This site on a monooxygenase from Chloroflexota poses a mixed chemical problem. Its helices and an adjoining loop set greasy side chains (leucine, methionine, tryptophan) among threonines and charges of both signs, so a binder has to cover nonpolar surface without stranding polar groups.

Target sequence: MIAALVLFGNGDGMPQSDAVSRFETTAPNYRGRAGLHAKAYIYAEDGADLGGFYLWESREAAEAVYTDEWKAKAATLYGTPPDIRYFDVPVFIDNLSPTKEAR

Starting binder, a 92-residue miniprotein: GITKEERREVKKVLYKTEDLMIKVGFNDTFDPEFHKGLIKQAEELAKKSEKARKMLEEVIEKLKEVPKYKGDDAFDYLTKIKIIIQKFLREN

Here is the predicted structure of the unmutated complex.
Amino acid sequence: MIAALVLFGNGDGMPQSDAVSRFETTAPNYRGRAGLHAKAYIYAEDGADLGGFYLWESREAAEAVYTDEWKAKAATLYGTPPDIRYFDVPVFIDNLSPTKEAR
Amino acid sequence: GITKEERREVKKVLYKTEDLMIKVGFNDTFDPEFHKGLIKQAEELAKKSEKARKMLEEVIEKLKEVPKYKGDDAFDYLTKIKIIIQKFLREN
Repeated sequence: MIAALVLFGNGDGMPQSDAVSRFETTAPNYRGRAGLHAKAYIYAEDGADLGGFYLWESREAAEAVYTDEWKAKAATLYGTPPDIRYFDVPVFIDNLSPTKEAR
Repeated sequence: GITKEERREVKKVLYKTEDLMIKVGFNDTFDPEFHKGLIKQAEELAKKSEKARKMLEEVIEKLKEVPKYKGDDAFDYLTKIKIIIQKFLREN
């Protein structure tokens, strides 16, 4: 499992309420997506950045989305290239899914 | 230039133009109800804002041509519309 932090600069100062509409517009591309365990849309507390925090099954699954073409389109849309940082996830705890303990 | 309310409304047209770019360029879909709603919103704002009217009339004319394009071609065409709106916001 690998985490990806993808951030775009918010140079136009889009308020969070408008960013939510943007996030909902992108959401259909990620619902049920193979290799994507979870995605959180994120908006910086100071409003300087927005983007996504992803939990991917593999680096290959992530890179199938973060292609050069995707990065170029995203740069056109947001006015800056995405800042993508990867993290290995050697330990994962999920309190939102059902526990695997039998009841 | 324009009032705070006019600026906010023009920014909403910009953001919806960008959302249409996402739909055609990332989601590889065309959403006719969203497209129609965006044109209607631009038309209503053009009636209310004398300063933005000429820019919005150009945007509306171009938005009506979007269905002639698909995928990346539609994305590129919409980018031209985004630039027109952004230029207006910089200059006003």

Nothing here comes from the bench: the structures are computed, and so is every change in binding. Each trial modifies the best design so far, the incumbent. Replaced residues always belong to the binder, and the residues they contact to the target.

## Trial 1: N27Q and E50P

Loop residue Asn27 hydrogen-bonds to the target's Thr25 backbone, while Glu50, in helix 3, has no stable target contact. The pair is predicted to be helpful and is carried forward. Gln27 keeps that bond and also packs against and bonds to target Asn29, plausibly thanks to its extra methylene. Pro50 stays off the interface, though a contribution cannot be excluded.

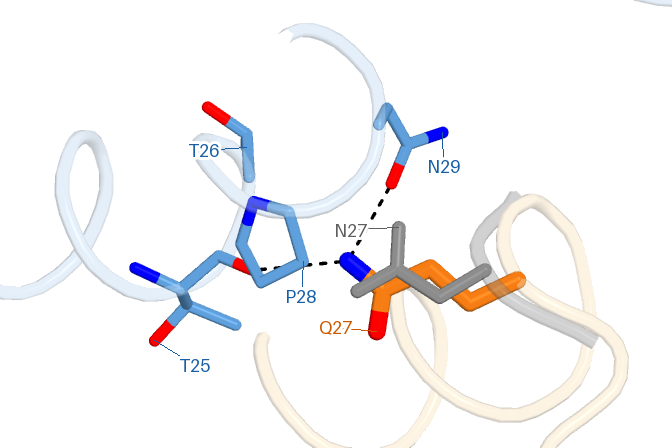
N27Q near target Thr25 and Asn29, with the old side chain gray, the new one orange and target residues blue. Dashes in these pictures mark polar contacts in a single prediction; the discussion ignores those that don't recur across predictions.

## Trial 2: Y15D and E18R

In helix 1, Tyr15 rests on target Met14 and Asp18, with a backbone hydrogen bond to Arg22. Glu18 salt-bridges Arg22 and touches Leu77, but lies near the like-charged Asp12. The variant is far less likely to bind, by the model, and cannot be placed reliably. Repulsion is a reasonable guess: an acid would face target Asp18, and a base target Arg22.

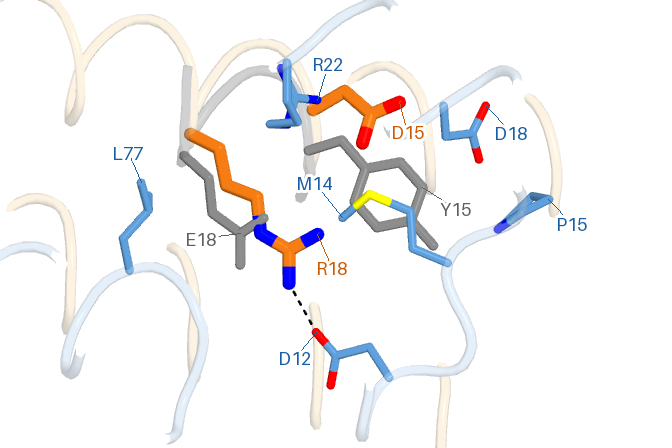
Y15D and E18R with target Asp12, Met14, Asp18 and Arg22.

## Trial 3: Y15F and F26M

Tyr15 is replaced again, along with Phe26, which lies against target Trp70, Lys73 and Ala74 and makes a backbone bond to Asn29. The model rates this design more likely to bind, making it the incumbent. Phe15 retains the tyrosine's contacts and adds Asp12, suggesting the hydroxyl is dispensable. Met26 touches only Lys73, and binder Phe75 gains Leu77 while Gln27 loses Asn29. These mixed changes do not clearly explain the gain.

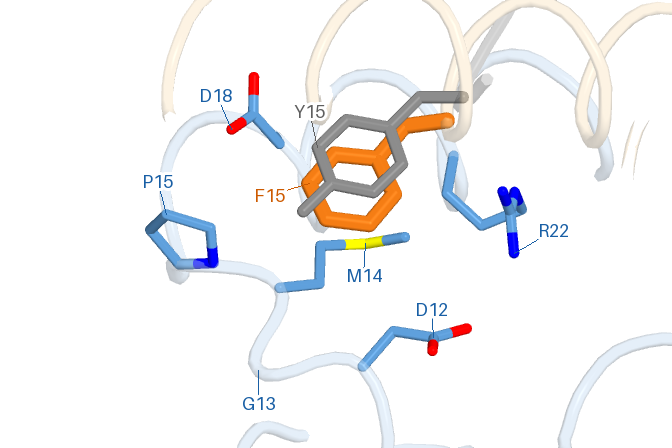
Y15F beside target Asp12, Met14, Asp18 and Arg22.

## Trial 4: E18N, D72P, F75H and K82D

Besides Glu18, three helix 4 residues change. Asp72 pairs with target Lys73 near Glu69, Phe75 covers Lys73, Thr76 and Leu77, and Lys82 touches Leu77 and bonds to its backbone. Together the replacements are predicted to be very harmful, leaving no dependable pose. Lost salt bridges, a helical proline or reduced nonpolar packing could each be responsible.

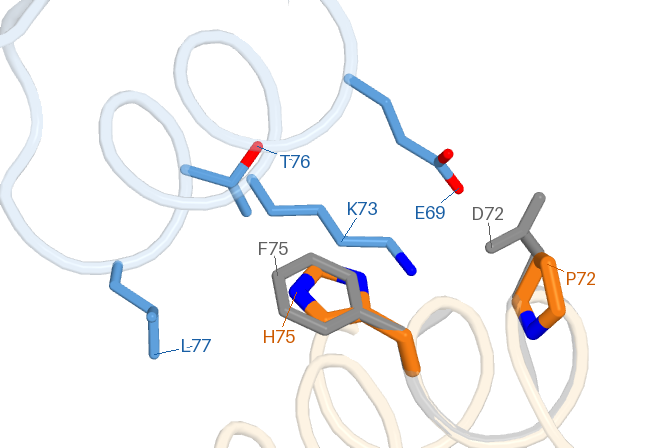
D72P and F75H, overlaid on the earlier pose, with target Glu69, Lys73, Thr76 and Leu77.

## Trial 5: E18H and F75Q

Glu18 holds the salt bridge to target Arg22, and Phe75 spans Lys73, Thr76 and Leu77. Binding becomes much less likely, by the model. The binder shifts: His18 bonds to Arg22 and the Thr76 and Leu77 backbones, but Gln75 touches only Thr76 and binder Met21 leaves Leu77. New hydrogen bonds apparently cannot offset the disrupted packing.

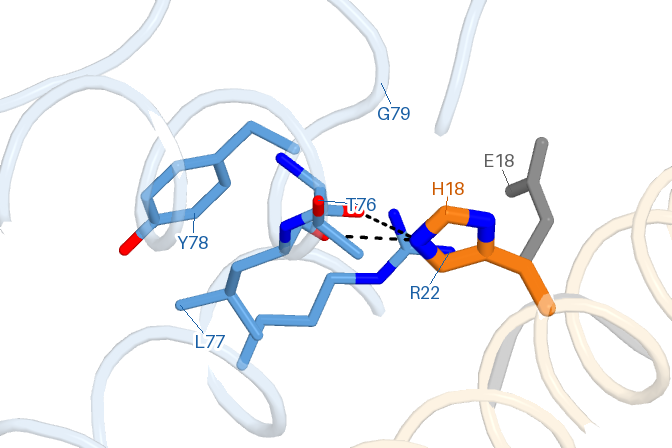
E18H, with the old binder overlaid on the new pose, near target Arg22, Thr76 and Leu77.

## Trial 6: E18Q, K23L, E61K and Y77H

Glu18 sits between target Asp12 and Arg22, and Lys23 leans on Thr25. The binder's Glu61 and Tyr77 have no consistent target contact. This set is predicted to be helpful and becomes the incumbent. Gln18 hydrogen-bonds to both Asp12 and Arg22 while still touching Leu77. An amide can donate to the acid and accept from the base, which probably relieves repulsion. Leu23 stays on Thr25, binder Met26 adds Trp70 and Ala74, and Gln27 switches its backbone partner from Thr25 to Thr26. No single replacement can claim the credit.

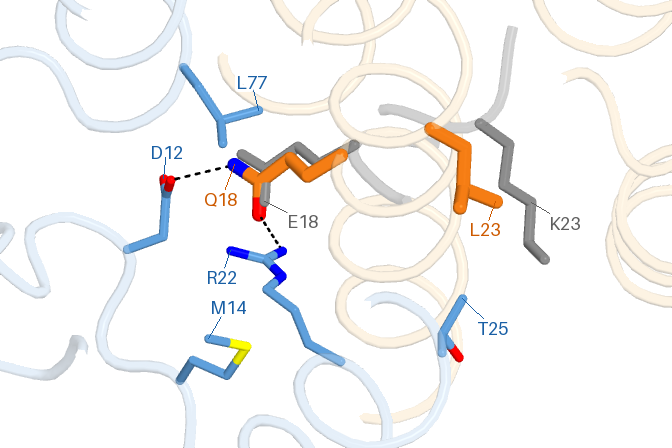
E18Q and K23L with target Asp12, Arg22, Thr25 and Leu77.

## Trial 7: F15W and Q27N

In the incumbent, Phe15 covers target Met14, Pro15 and Asp18, while Gln27 touches Thr26 and Asn29 and bonds to the Thr26 backbone. The model finds the variant less likely to bind. Trp15 reaches no new partner, Asn27 engages only Asn29, and binder Gln86 loses its bond to Asp12. Shorter reach at 27 may matter, consistent with trial 1.

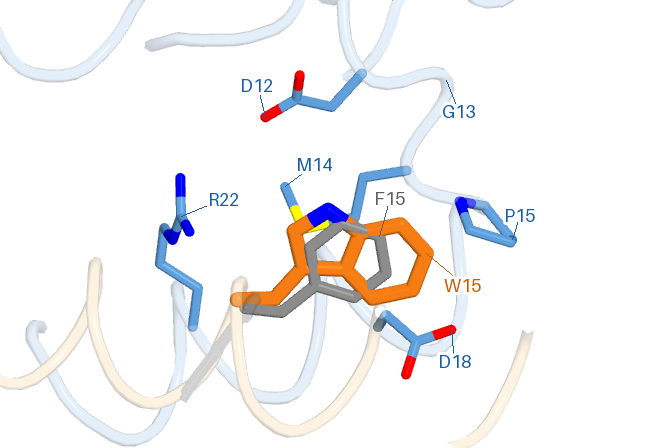
F15W against target Met14, Pro15 and Asp18.

## Trial 8: L14M and D72E

Leu14 touches target Asp12, and Asp72 forms the salt bridge with Lys73. The pair is predicted to be harmless but no real gain, so the incumbent stays. Met14 keeps the Asp12 contact, whereas Glu72 loses the bridge and remains near Glu69. That bridge therefore seems nonessential.

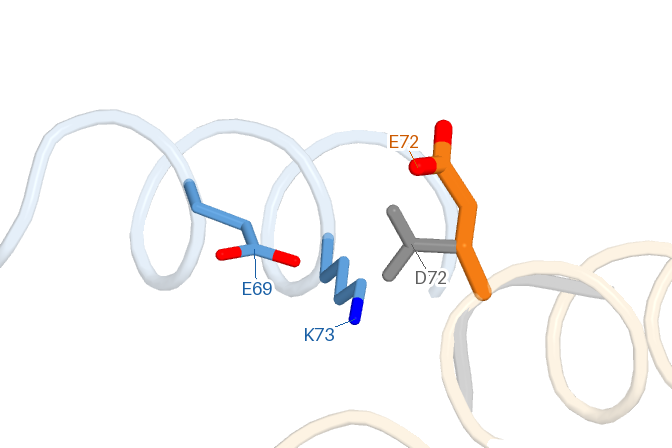
D72E near target Glu69 and Lys73.

## Trial 9: I22D and K82M

Ile22 nestles among target Arg22, Thr26 and Leu77, and Lys82 now bonds to the Thr76 backbone. The prediction is that these replacements are severely harmful. Asp22 loses Arg22 rather than pairing with it, Met82 merely grazes Thr76 and Leu77, and binder Gln27 leaves Thr26. Pressing a carboxylate against leucine is probably costly, as may be removing lysine's donor group.

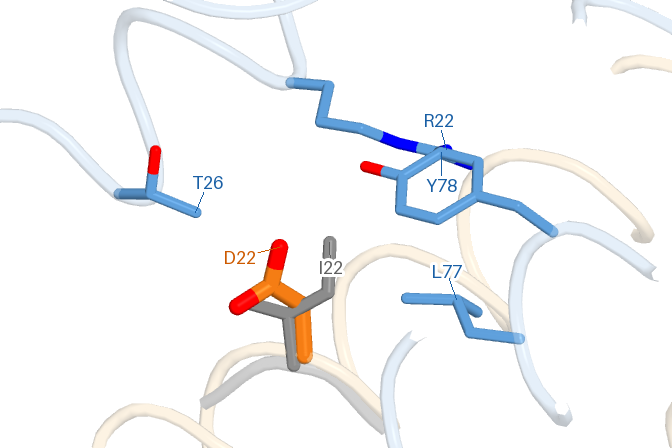
I22D among target Arg22, Thr26 and Leu77.

## Trial 10: Q18F, L23I, F34E and D72M

Gln18 links target Asp12 and Arg22, Leu23 and helix 2's Phe34 both cover Thr25, and Asp72 pairs with Lys73. By the model, the result is far less likely to bind. Phe18 packs against Met14, Arg22 and Leu77 but cannot replace the amide's bonds. Ile23 and Met72 keep their neighbors, while Glu34 loses Thr25. Unsatisfied target charges and an uncovered threonine are plausible causes.

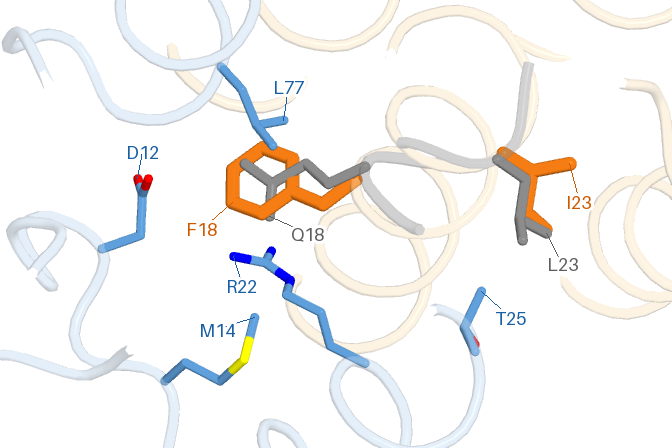
Q18F and L23I with target Asp12, Met14, Arg22, Thr25 and Leu77.

## Trial 11: D19E and K82R

Asp19 salt-bridges target Arg22, and Lys82 bonds to the Thr76 backbone. Both replacements preserve charge, and together they are predicted to be very harmful. Glu19 bonds to Thr25 and loses the bridge, while Arg82 adds a bond to the Leu77 backbone. The longer acid appears to overshoot its partner.

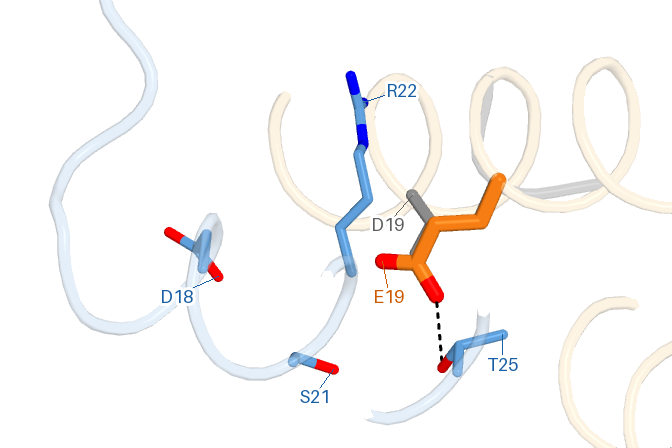
D19E near target Arg22 and Thr25.

## Trial 12: F15H and L23Y

Phe15 lies across target Met14, Pro15 and Asp18, and Leu23 on Thr25. The modelled chance of binding falls sharply. His15 bonds to Asp18 but gives up Pro15. Tyr23 keeps Thr25, yet binder Phe34 loses it and Gln27 loses Thr26, so the larger ring may crowd its neighbors.

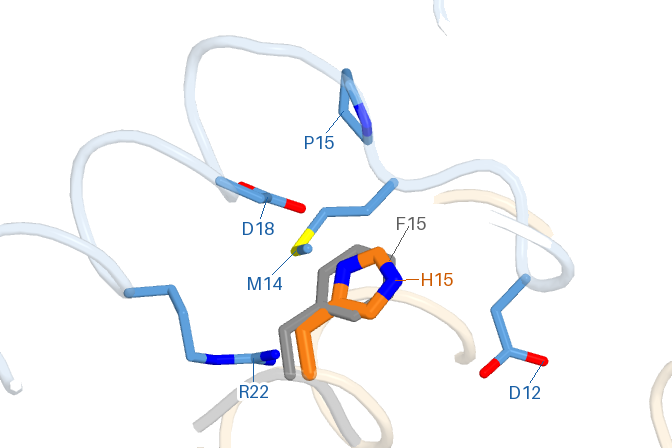
F15H beside target Met14, Pro15 and Asp18.

## Trial 13: F15R and Q18N

Phe15 covers the target's Met14–Pro15 loop, and Gln18 bonds to Asp12 and Arg22. This design is much less likely to bind, by the model. Arg15 gains a salt bridge with Asp18 but loses Pro15 and the backbone bond to Arg22. Asn18 retains only Leu77. One new ion pair seems poor compensation.

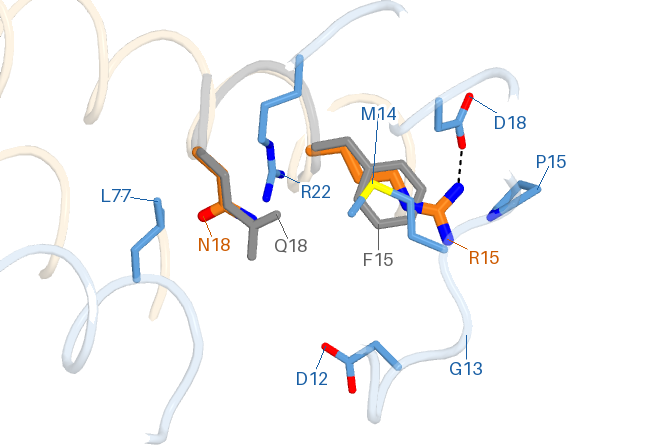
F15R and Q18N with target Asp12, Pro15, Asp18, Arg22 and Leu77.

## Trial 14: Q18H, D19E, G25A and Q27E

Gln18 and Asp19 both engage target Arg22, Gly25 makes a backbone bond to Lys73, and Gln27 bonds to the Thr26 backbone. The combination is predicted to be highly harmful, and no trustworthy pose emerges. Several hydrogen-bonding positions change at once, so the cause cannot be pinned down.

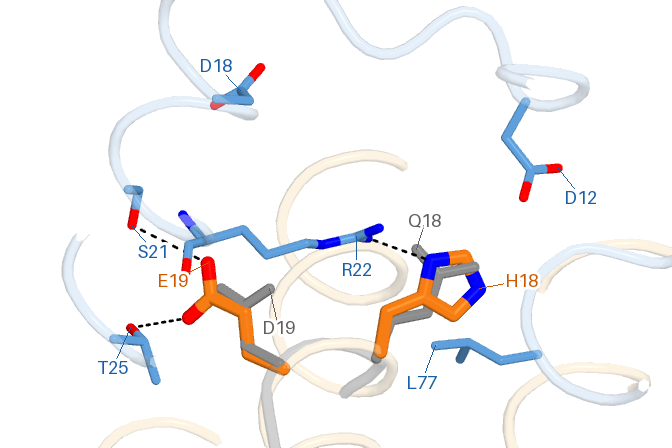
Q18H and D19E with target Asp12, Arg22 and Thr25.

## Trial 15: L23Y and Q27D

Leu23 contacts target Thr25, and Gln27 contacts Thr26 and Asn29. The model makes binding far less likely. Tyr23 stays on Thr25 and binder Phe34 loses it, as in trial 12, strengthening the case for crowding. Asp27, shorter and lacking a side-chain donor, bonds only to Asn29.

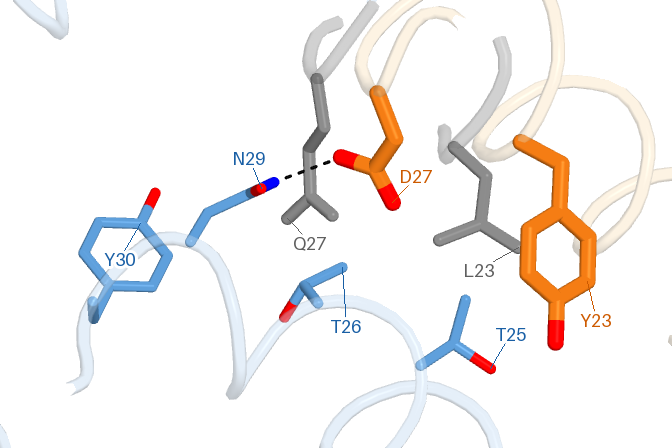
L23Y and Q27D near target Thr25, Thr26 and Asn29.

## Trial 16: F15Y, M21Y, L23H and D72E

Phe15 rests on the target's loop, Met21 on Leu77 and Leu23 on Thr25, with Asp72 bridging to Lys73. The predicted harm is large. Tyr15 adds backbone partners at Asp12 and Gly13, Tyr21 bonds to the Lys73 backbone, and His23 keeps Thr25. However, binder Ile22 and Gln27 lose their Thr26 contacts. Since Glu72 was tolerated earlier, the rings at 21 and 23 are likelier suspects.

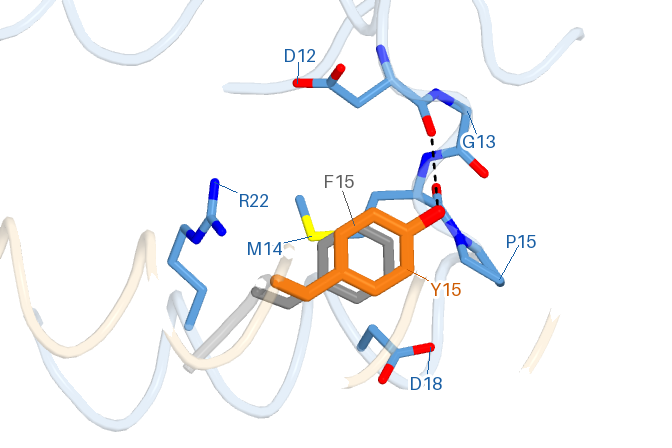
F15Y with target Asp12, Gly13, Met14 and Pro15.

## Trial 17: R8S and D19L

Arg8 has no lasting target contact, whereas Asp19 pairs with target Arg22. This variant is predicted to be far less likely to bind. Leu19 touches Arg22 without balancing its charge, and binder Phe15 and Gln18 lose their bonds to Arg22 and Asp12, respectively. Together with trial 11, this suggests that the salt bridge steadies the surrounding contacts.

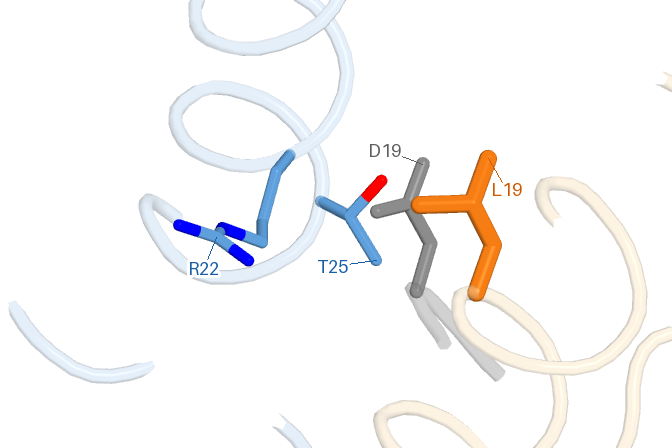
D19L beside target Arg22 and Thr25.

## Trial 18: Q18N and Q86N

Gln18 bonds to target Asp12 and Arg22, and helix 4's Gln86 also bonds to Asp12. Shortening both is predicted to be harmful. Asn18 keeps Asp12 and Leu77 but misses Arg22, Asn86 loses contact, and binder Lys82 swaps Thr76 for a salt bridge with Asp12. Glutamine's extra reach probably matters.

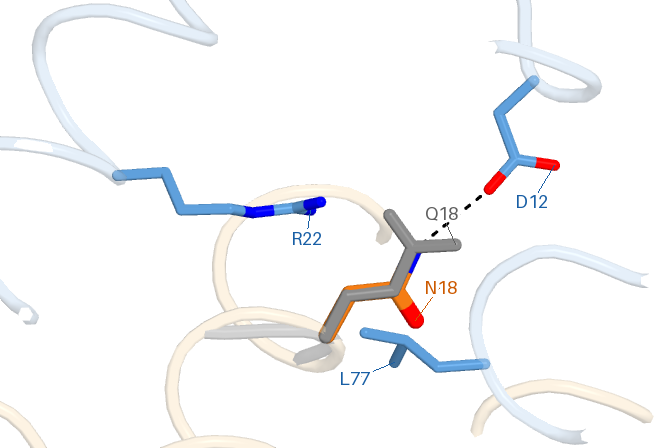
Q18N with target Asp12, Arg22 and Leu77.

## What the target asks of a binder

The best design comes from trial 6 and carries Y15F, E18Q, K23L, F26M, N27Q, E50P, E61K and Y77H. It has a confidently modelled interface and is far more likely to bind than the start, by the model.

Final sequence: GITKEERREVKKVLFKTQDLMILVGMQDTFDPEFHKGLIKQAEELAKKSPKARKMLEEVIKKLKEVPKYKGDDAFDHLTKIKIIIQKFLREN

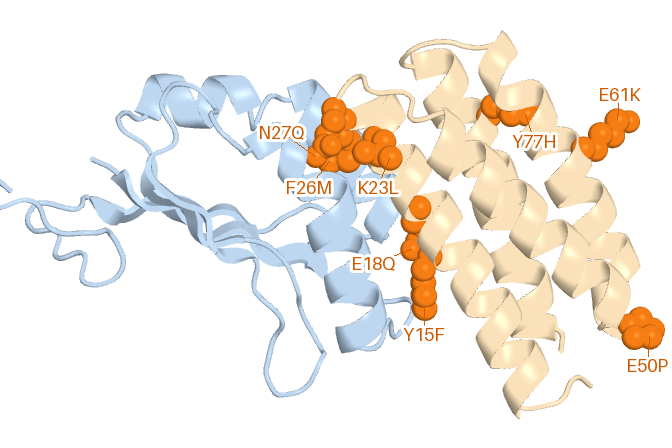
The final complex, with the target pale blue, the binder pale orange and side chains differing from the start as orange spheres.

Replacements always came in groups, so each preference is an inference. Helix 1 carries most of the interface. The predictions favor phenylalanine at binder position 15 over target Met14 and Pro15, glutamine at 18 between Asp12 and Arg22, and aspartate at 19 paired with Arg22.

They also favor nonpolar cover: binder Met21 and Ile22 on target Leu77, Leu23 and Phe34 on Thr25, Met26 by Trp70, and Phe75 on Lys73 and Thr76. The long side chains of binder Gln27, Lys82 and Gln86 supply hydrogen bonds to target Thr26, Thr76 and Asp12, respectively. Binder positions 14 and 72 appear to tolerate conservative changes.

The predictions argue against charges at binder positions 15 and 22, rings at 18 and 23, shortened glutamines and a lengthened acid at 19. Above all, they disfavor gaining a polar contact at the expense of existing packing or the bonds to target Arg22.